The site on this target, a signal peptide protein from Pseudomonadota, poses a mixed chemical problem. An exposed strand edge offers backbone groups in need of hydrogen-bond partners, aromatic and aliphatic side chains flank it, and it runs into a loop rich in polar residues. A 64-residue minibinder has to complement these surfaces together while keeping its own fold. All structures and outcomes described here are computed, and none comes from a binding experiment.

Target sequence: MLRNMIVATTAAIIFPLPTFAAEFTFPPGSSVTGRSVTQLSTEWWQWAMSIPQETSPLRDSTGANCGTAQQGAVWFLAGGFGSSKIRRTCVVPANKPLFFPVVNMLYYPAKGNDTYTCGEAKAAAALNNESAIDLFVELNGVALQDVKRYRVASDKCFDIFERIQPELHPYKAYPSASDGYWILLKPLQRGRYTLKFGGRYNRESSAYGHLVQDIEYELIAQ

Starting binder sequence: MKKYRAIVMFNGLFQISAKADKLRELADKLDIDGKPYNPDDKEYLEKVFKKELNADRVKIEEIK

Predicted starting complex, target first:
């Protein structure tokens, strides 16, 4: 793999150290274990919506619920509902990629409604992310460059409730669609890591609402 | 053919919508209990739905 060499130059007294190319993420458009980031973004929403609100990783102020309903080859991390800084501690497997949205949006239909086509659902899910700003991802103080390149929209529309057990499935919520900035981290070696990520929508008093993500995880890889 | 659409935004994180033939039917489509005092008043319904759903914003529009 080609890397930019870090060179401490004698000519730059005030310059900060050069930032590395982000070696801790898979590039945009990657697939792992036969799953694209696009497929993972759909599965992430289905995972999040399969968990009761009381134990939701999105509502988790400490990280105590970060292991809830995790299955398969990729471990999911969550942002929040976008109000204040959230600090979490989470034990994660050292042998799995970690997947999370920096900011994202979901559209899904209300019960018993045929309100949008799949194309309209995708357009609705994309609305706020056209105006996303101040996007950041850092692992142990090392910043990911050009977070905007990680934008991913769902490919096929989906049923957001598909992962809920059949006896608890509230209704078929098709078409659902998602759009966001999604990061797939490479598996972490055993140890402790500080992961920070967030961003916001550049719209005040709009129909789209206000989202500010400011998430800090202490990850314990083991 | 549905005539009205309610668009409900939650925390800038997700959006849902519902359609109905008449304004007074939108509450049922959103699974809101009871009947609003002014079931055919768009601005009133937007305020009531925002409160009942704990939403950031509600917009009701006529579909042409």
């Amino acid at each position: 793999m080609l890397r930019n060499m870090i060179v401490a130059t004698t000519a730059a007294i005030i310059f900060p150290l050069p930032t590395f190319a982000a070696e801790f993420t898979f590039p945009p458009g990657s697939s792992v274990t036969g799953r694209s980031v696009t497929q993972l973004s759909t599965e992430w929403w289905q995972w999040a919506m399969s968990i009761p609100q009381e134990t939701s990783p999105l509502r988790d102020s400490t990280g105590a619920n970060c292991g809830t309903a995790q299955q398969g080859a990729v471990w999911f991390l969550a942002g929040g509902f976008g109000s204040s800084k959230i600090r979490r501690t989470c034990v994660v497997p050292a042998n799995k990629p970690l997947f999370f949205p920096v900011v994202n949006m979901l559209y899904y239909p209300a019960k018993g409604n045929d309100t949008y086509t799949c194309g309209e659902a995708k357009a609705a899910a994309a609305l706020n992310n056209e105006s996303a700003i101040d996007l950041f991802v850092e692992l142990n103080g090392v910043a990911l460059q050009d977070v905007k390149r990680y934008r991913v929209a769902s490919d096929k529309c989906f049923d957001i409730f598909e992962r809920i057990q059949p006896e608890l499935h509230p209704y078929k919520a098709y078409p659902s669609a998602s759009d966001g900035y999604w990061i797939l981290l490479k598996p972490l070696q055993r140890g402790r890591y500080t992961l920070k990520f967030g961003g916001r929508y550049n719209r005040e008093s709009s129909a789209y609402g206000h989202l500010v993500q400011d998430i800090e995880y202490e990850l314990i890889a083991q | 053919m549905k005539k009205y659409r309610a668009i409900v935004m939650f925390n800038g994180l997700f959006q849902i919508s519902a359609k109905a033939d008449k304004l007074r039917e939108l509450a049922d489509k959103l699974d809101i209990d009871g009947k609003p005092y002014n079931p055919d008043d768009k601005e009133y319904l937007e305020k009531v739905f925002k409160k009942e759903l704990n939403a950031d914003r509600v917009k009701i529009e006529e579909i042409k």

In the starting model, the binder's second strand pairs with the target's edge, with backbone hydrogen bonds from Leu13 to target Leu106, Gln15 to Leu106 and Tyr108, and Ser17 to Ala110. Binder Met9 rests against target Met105 and Tyr208, and binder Arg57 against Ser206 and Ala207. Every mutation is in the binder, and each variant is compared with the baseline, the best design up to that point.

Asn11Thr is modeled first, and it appears to leave binding unaffected. This loop residue lies against target Phe81 as either asparagine or threonine, suggesting that one small polar side chain covers the ring about as well as the other. The starting design remains the baseline.

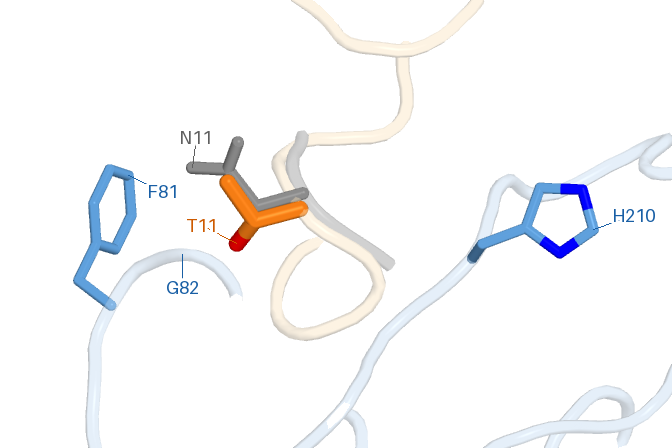
Asn11Thr near target Phe81, Gly82 and His210, with the old side chain gray, the new one orange and target residues blue. Only one of the repeated predictions is pictured each time, with dashes for its possible hydrogen bonds; a bond that most other predictions lack is treated as absent in the text.

The predicted effect of Arg5Gln is that binding gets neither stronger nor weaker. Arg5, on the first strand, leans on target Tyr116, whereas glutamine hydrogen-bonds to it. The exchange seems an even one, and Arg5 stays.

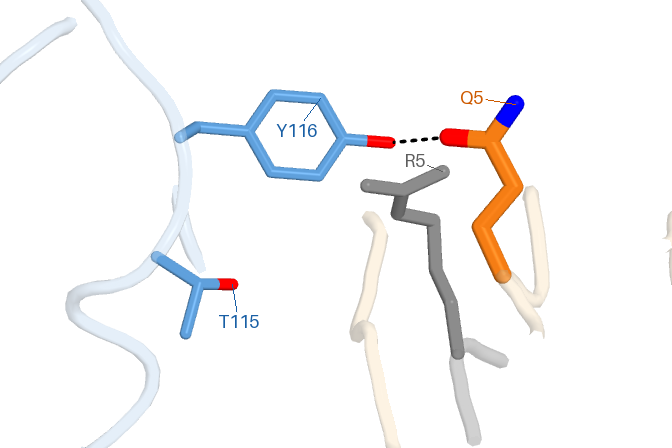
Arg5Gln with target Thr115 and Tyr116.

Gln15Trp is expected to make no difference to binding, although its placement on the target is uncertain. Gln15 sits in the middle of the paired strand, touching target Met105 and Tyr107. Without a reliable model, it is unclear how the bulky indole would fit there, and the mutation is not adopted.

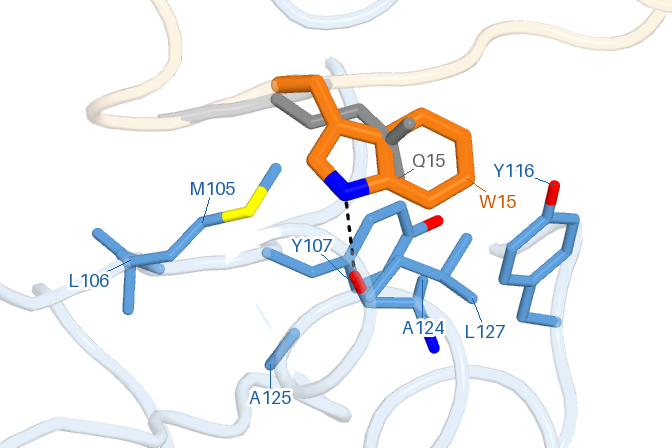
Gln15Trp among target Met105, Leu106, Tyr107, Tyr116, Ala124 and Leu127.

For Ile16Arg, the predicted verdict is an equivalent binder, again with an uncertain binding mode. Ile16, on the same strand, contacts the ring of target Tyr108. No dependable contacts can be assigned to the long, cationic replacement, and the baseline stands.

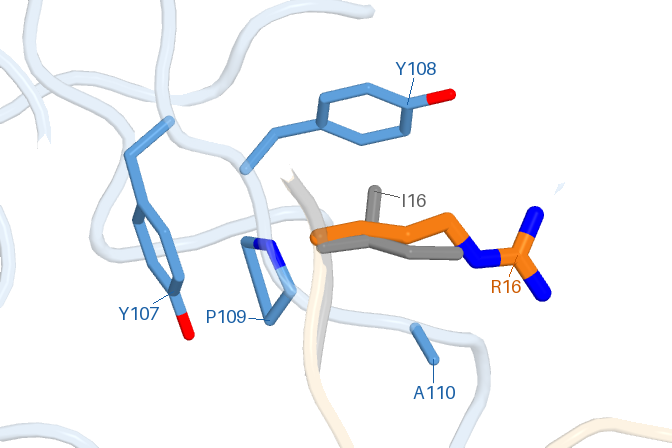
Ile16Arg beside target Tyr107, Tyr108, Pro109 and Ala110.

Modeling Arg5Glu suggests that binding is unaffected. Glutamate both touches target Tyr116 and hydrogen-bonds to it, while binder Lys2 reaches Thr115 and the Ser17 backbone bonds to Asn113. Positive, neutral and negative residues thus fare alike at position 5, implying that charge matters little there. Arg5 is retained.

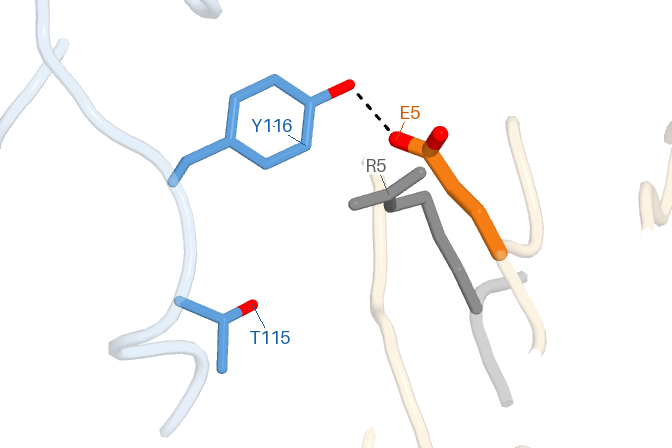
Arg5Glu with target Thr115 and Tyr116.

The expected effect of Ala18Tyr is that binding gets weaker. Ala18, on the second strand, only grazes target Ala110, Asn113 and Thr115, and the tyrosine variant cannot be placed reliably. A large ring may crowd this loop or disturb the binder's fold, so the light contact need not signal spare room. Alanine stays.

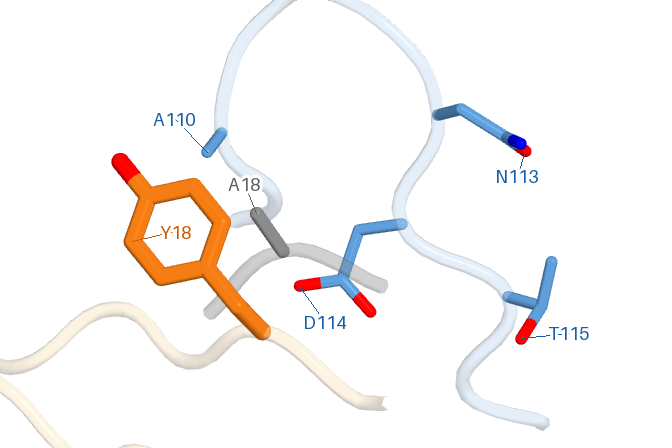
Ala18Tyr near target Ala110, Asn113, Asp114 and Thr115.

Phe14Met is predicted to improve binding. Phe14, in the paired strand, contacts target Leu106 and Tyr108; methionine keeps both and also reaches Trp45 and Phe81. Its flexible, unbranched side chain plausibly follows this hydrophobic surface better than a rigid ring can, with a polarizable sulfur that suits aromatic neighbors. This variant becomes the baseline.

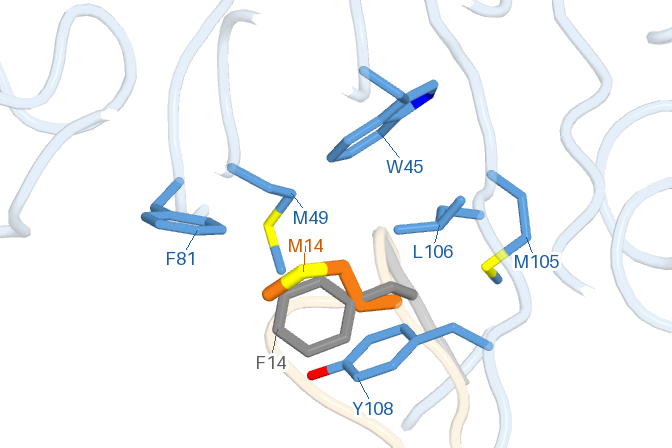
Phe14Met among target Trp45, Met49, Phe81, Met105, Leu106 and Tyr108.

For Lys19Met, the predicted verdict is a severely impaired binder. In the baseline, Lys19 on the second strand makes backbone hydrogen bonds to target Asn113 and Thr115, while its side chain lies along Thr115 and bonds to that residue's backbone. Methionine has a similar reach but no hydrogen-bond donor at its tip. The variant yields no trustworthy complex, which may reflect the loss of that polar anchor, and it is discarded.

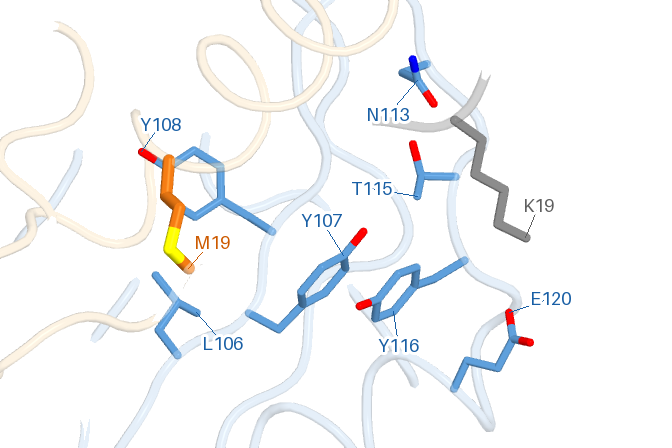
Lys19Met, overlaid on the baseline pose, with target Tyr107, Asn113, Thr115, Tyr116 and Glu120.

When Ser17Pro is modeled, it appears to impair binding greatly. Ser17 hydrogen-bonds to target Tyr107 through its side chain and to Ala110 and Thr115 through its backbone, and it touches Thr115 and Tyr116. Proline removes both the hydroxyl and the amide hydrogen and fits poorly in a regular strand. Any of these could explain why no clear binding mode emerges. Serine is kept.

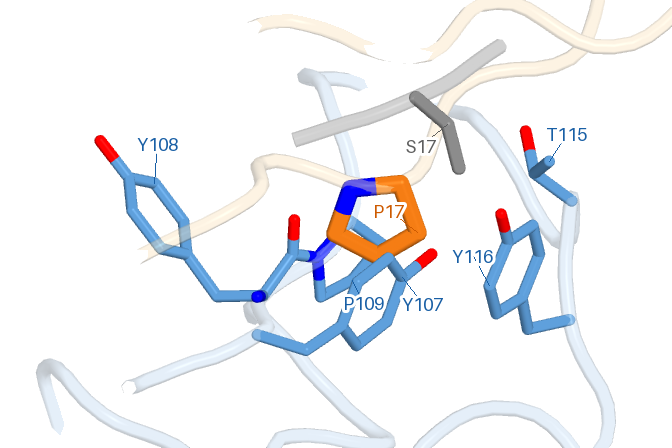
Ser17Pro, overlaid on the baseline pose, with target Tyr107, Tyr108, Pro109, Thr115 and Tyr116.

With Ile16Val, binding is expected to get neither stronger nor weaker. Valine keeps the contact with target Tyr108 and adds Ala110; elsewhere, binder Asp31 meets Lys111 and Arg57 bonds to the Ser206 backbone. These additions bring no evident gain for a residue of much the same branched, nonpolar character, and the baseline is unchanged.

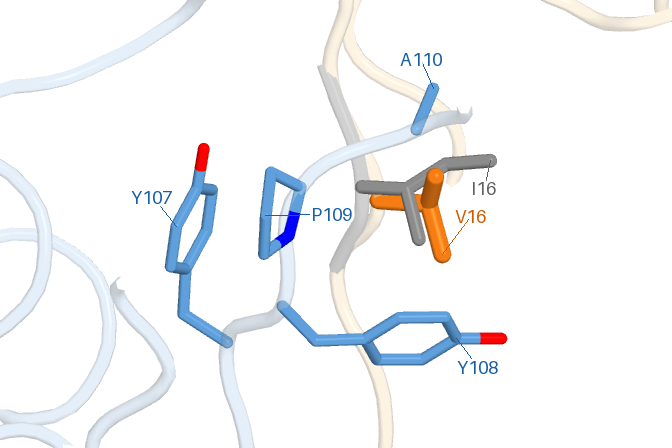
Ile16Val beside target Tyr107, Tyr108, Pro109 and Ala110.

Leu30Asn is predicted to impair binding severely. Leu30, in the binder's first helix, makes only glancing contact with target Ala110, and the variant has no well-defined position on the target. So slight a contact does not explain the loss. Leucine may instead support the binder's hydrophobic core, where a polar amide would be costly. Leu30 stays.

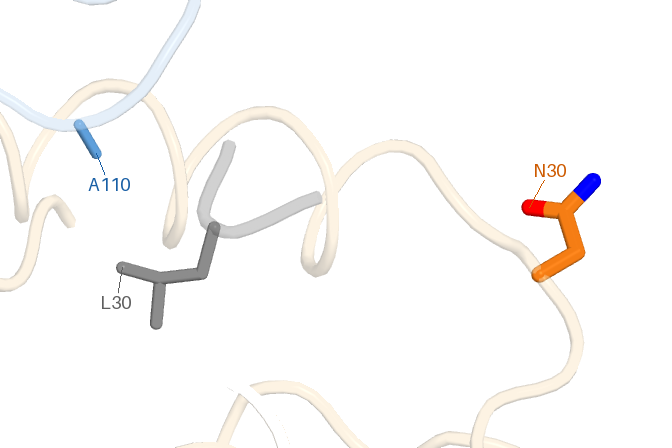
Leu30Asn, overlaid on the baseline pose, with target Ala110.

Gln15Val is predicted to give an equivalent binder. Valine preserves the backbone bonds to target Leu106 and Tyr108 and the contact with Tyr107, and adds Met105 and Tyr208. The extra nonpolar contact brings no advantage, suggesting that this position contributes mainly through its backbone. Gln15 is retained.

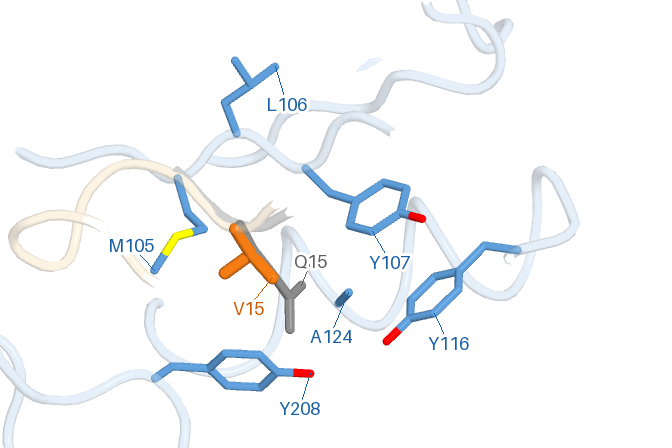
Gln15Val among target Met105, Leu106, Tyr107, Tyr116, Ala124 and Tyr208.

In the model, Lys19Arg appears to leave binding unaffected. Arginine keeps the side-chain bond to the target Thr115 backbone, lies against Asp114 and Tyr116, and forms salt bridges with Asp114 and Glu120, but gives up the main-chain bonds to Asn113 and Thr115. Taken with the methionine result, this points to a preference for a cationic hydrogen-bond donor, which either lysine or arginine supplies. Lysine stays.

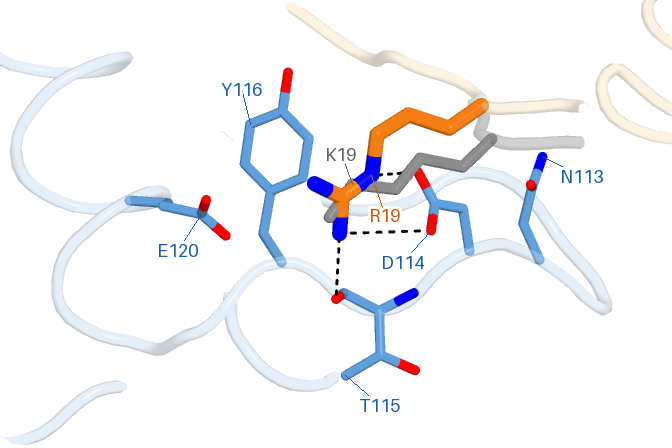
Lys19Arg with target Asn113, Asp114, Thr115, Tyr116 and Glu120.

The predicted effect of Ile16Gln is that binding gets much stronger. Where isoleucine touches only target Tyr108, glutamine extends along Tyr108, Pro109 and Ala110. Its neighbors adjust: binder Ser17 trades its side-chain bond to Tyr107 and its pairing with Ala110 for a backbone bond to Asn113, Lys19 reaches Tyr116, and Asp31 meets Lys111. Valine also gains the Ala110 and Lys111 contacts, without benefit, so these alone are unlikely to be the cause. A neutral, unbranched side chain reaching Pro109 may seat the strand better, though the contacts explain the size of the gain only in part. The new baseline carries Phe14Met + Ile16Gln.

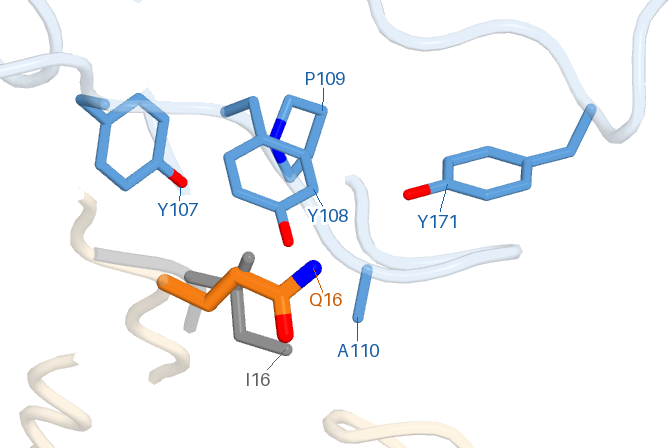
Ile16Gln with target Tyr107, Tyr108, Pro109, Ala110 and Tyr171.

Gln16Asp is expected to weaken binding drastically. The contacts of Gln16 with target Tyr108, Pro109 and Ala110 give way to a complex that cannot be modeled with confidence. Aspartate is shorter, negatively charged and poorly suited to strands, so polarity alone is apparently not what favors glutamine against this largely nonpolar patch. Gln16 is kept.

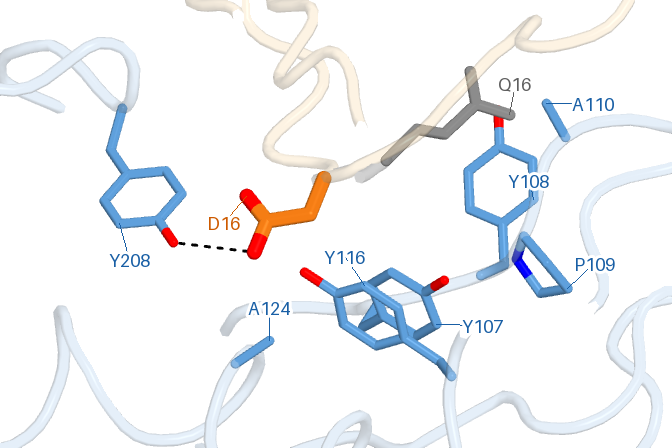
Gln16Asp with target Tyr107, Tyr108, Pro109, Ala110 and Tyr116.

For Gln15Val on the Phe14Met + Ile16Gln baseline, the predicted verdict is an equivalent binder. Here Gln15 touches target Tyr107 and Ala124 and bonds to the Ala124 backbone. Valine exchanges Ala124 for Met105 and Tyr208 while keeping Tyr107 and the strand pairing. Binder Gln16 leaves Pro109 and bonds to Tyr171, Ser17 returns to its bonds with Tyr107 and Ala110 in place of Asn113, and Lys19 loses a backbone bond to Thr115. These changes seem to balance, which also suggests that the Pro109 contact is not indispensable. The baseline stands.

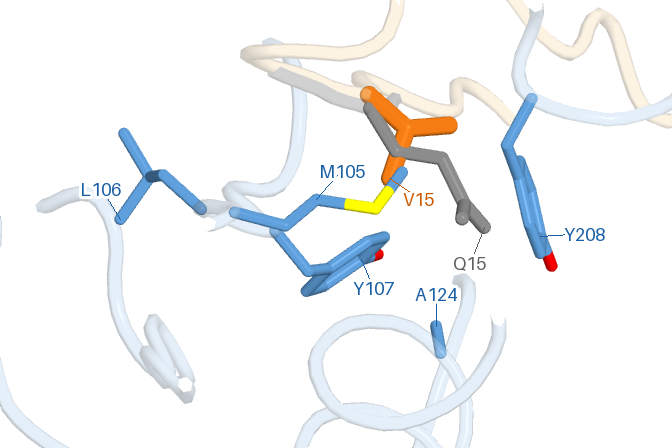
Gln15Val among target Met105, Leu106, Tyr107, Ala124 and Tyr208.

The best design overall is Phe14Met + Ile16Gln, which has a confidently modeled interface and is predicted to bind far better than the starting design.

Final binder sequence: MKKYRAIVMFNGLMQQSAKADKLRELADKLDIDGKPYNPDDKEYLEKVFKKELNADRVKIEEIK

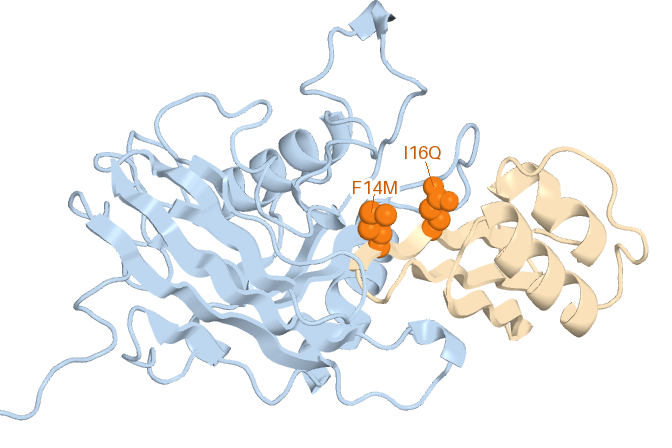
The final complex, with the target pale blue, the binder pale orange and the side chains that differ from the start as orange spheres.

The predictions favor a binder whose residues 13 to 19 follow the target's strand edge into the adjoining loop, with Leu13 and Gln15 pairing with the backbone of target Leu106 and Tyr108. Binder Met9 and Arg57 provide flanking contacts, though neither is varied here. Position 14 does better with a flexible hydrophobe, methionine, spanning target Trp45, Phe81, Leu106 and Tyr108. Position 16 does best with neutral glutamine along Tyr108 to Ala110, and position 19 calls for lysine or arginine near Thr115 and Glu120. Positions 5, 11 and 15 tolerate the substitutions tried, with some doubt over tryptophan at 15. The models argue against aspartate at 16, proline at 17, a bulky ring at 18, a nonpolar replacement at 19 and a polar replacement for Leu30.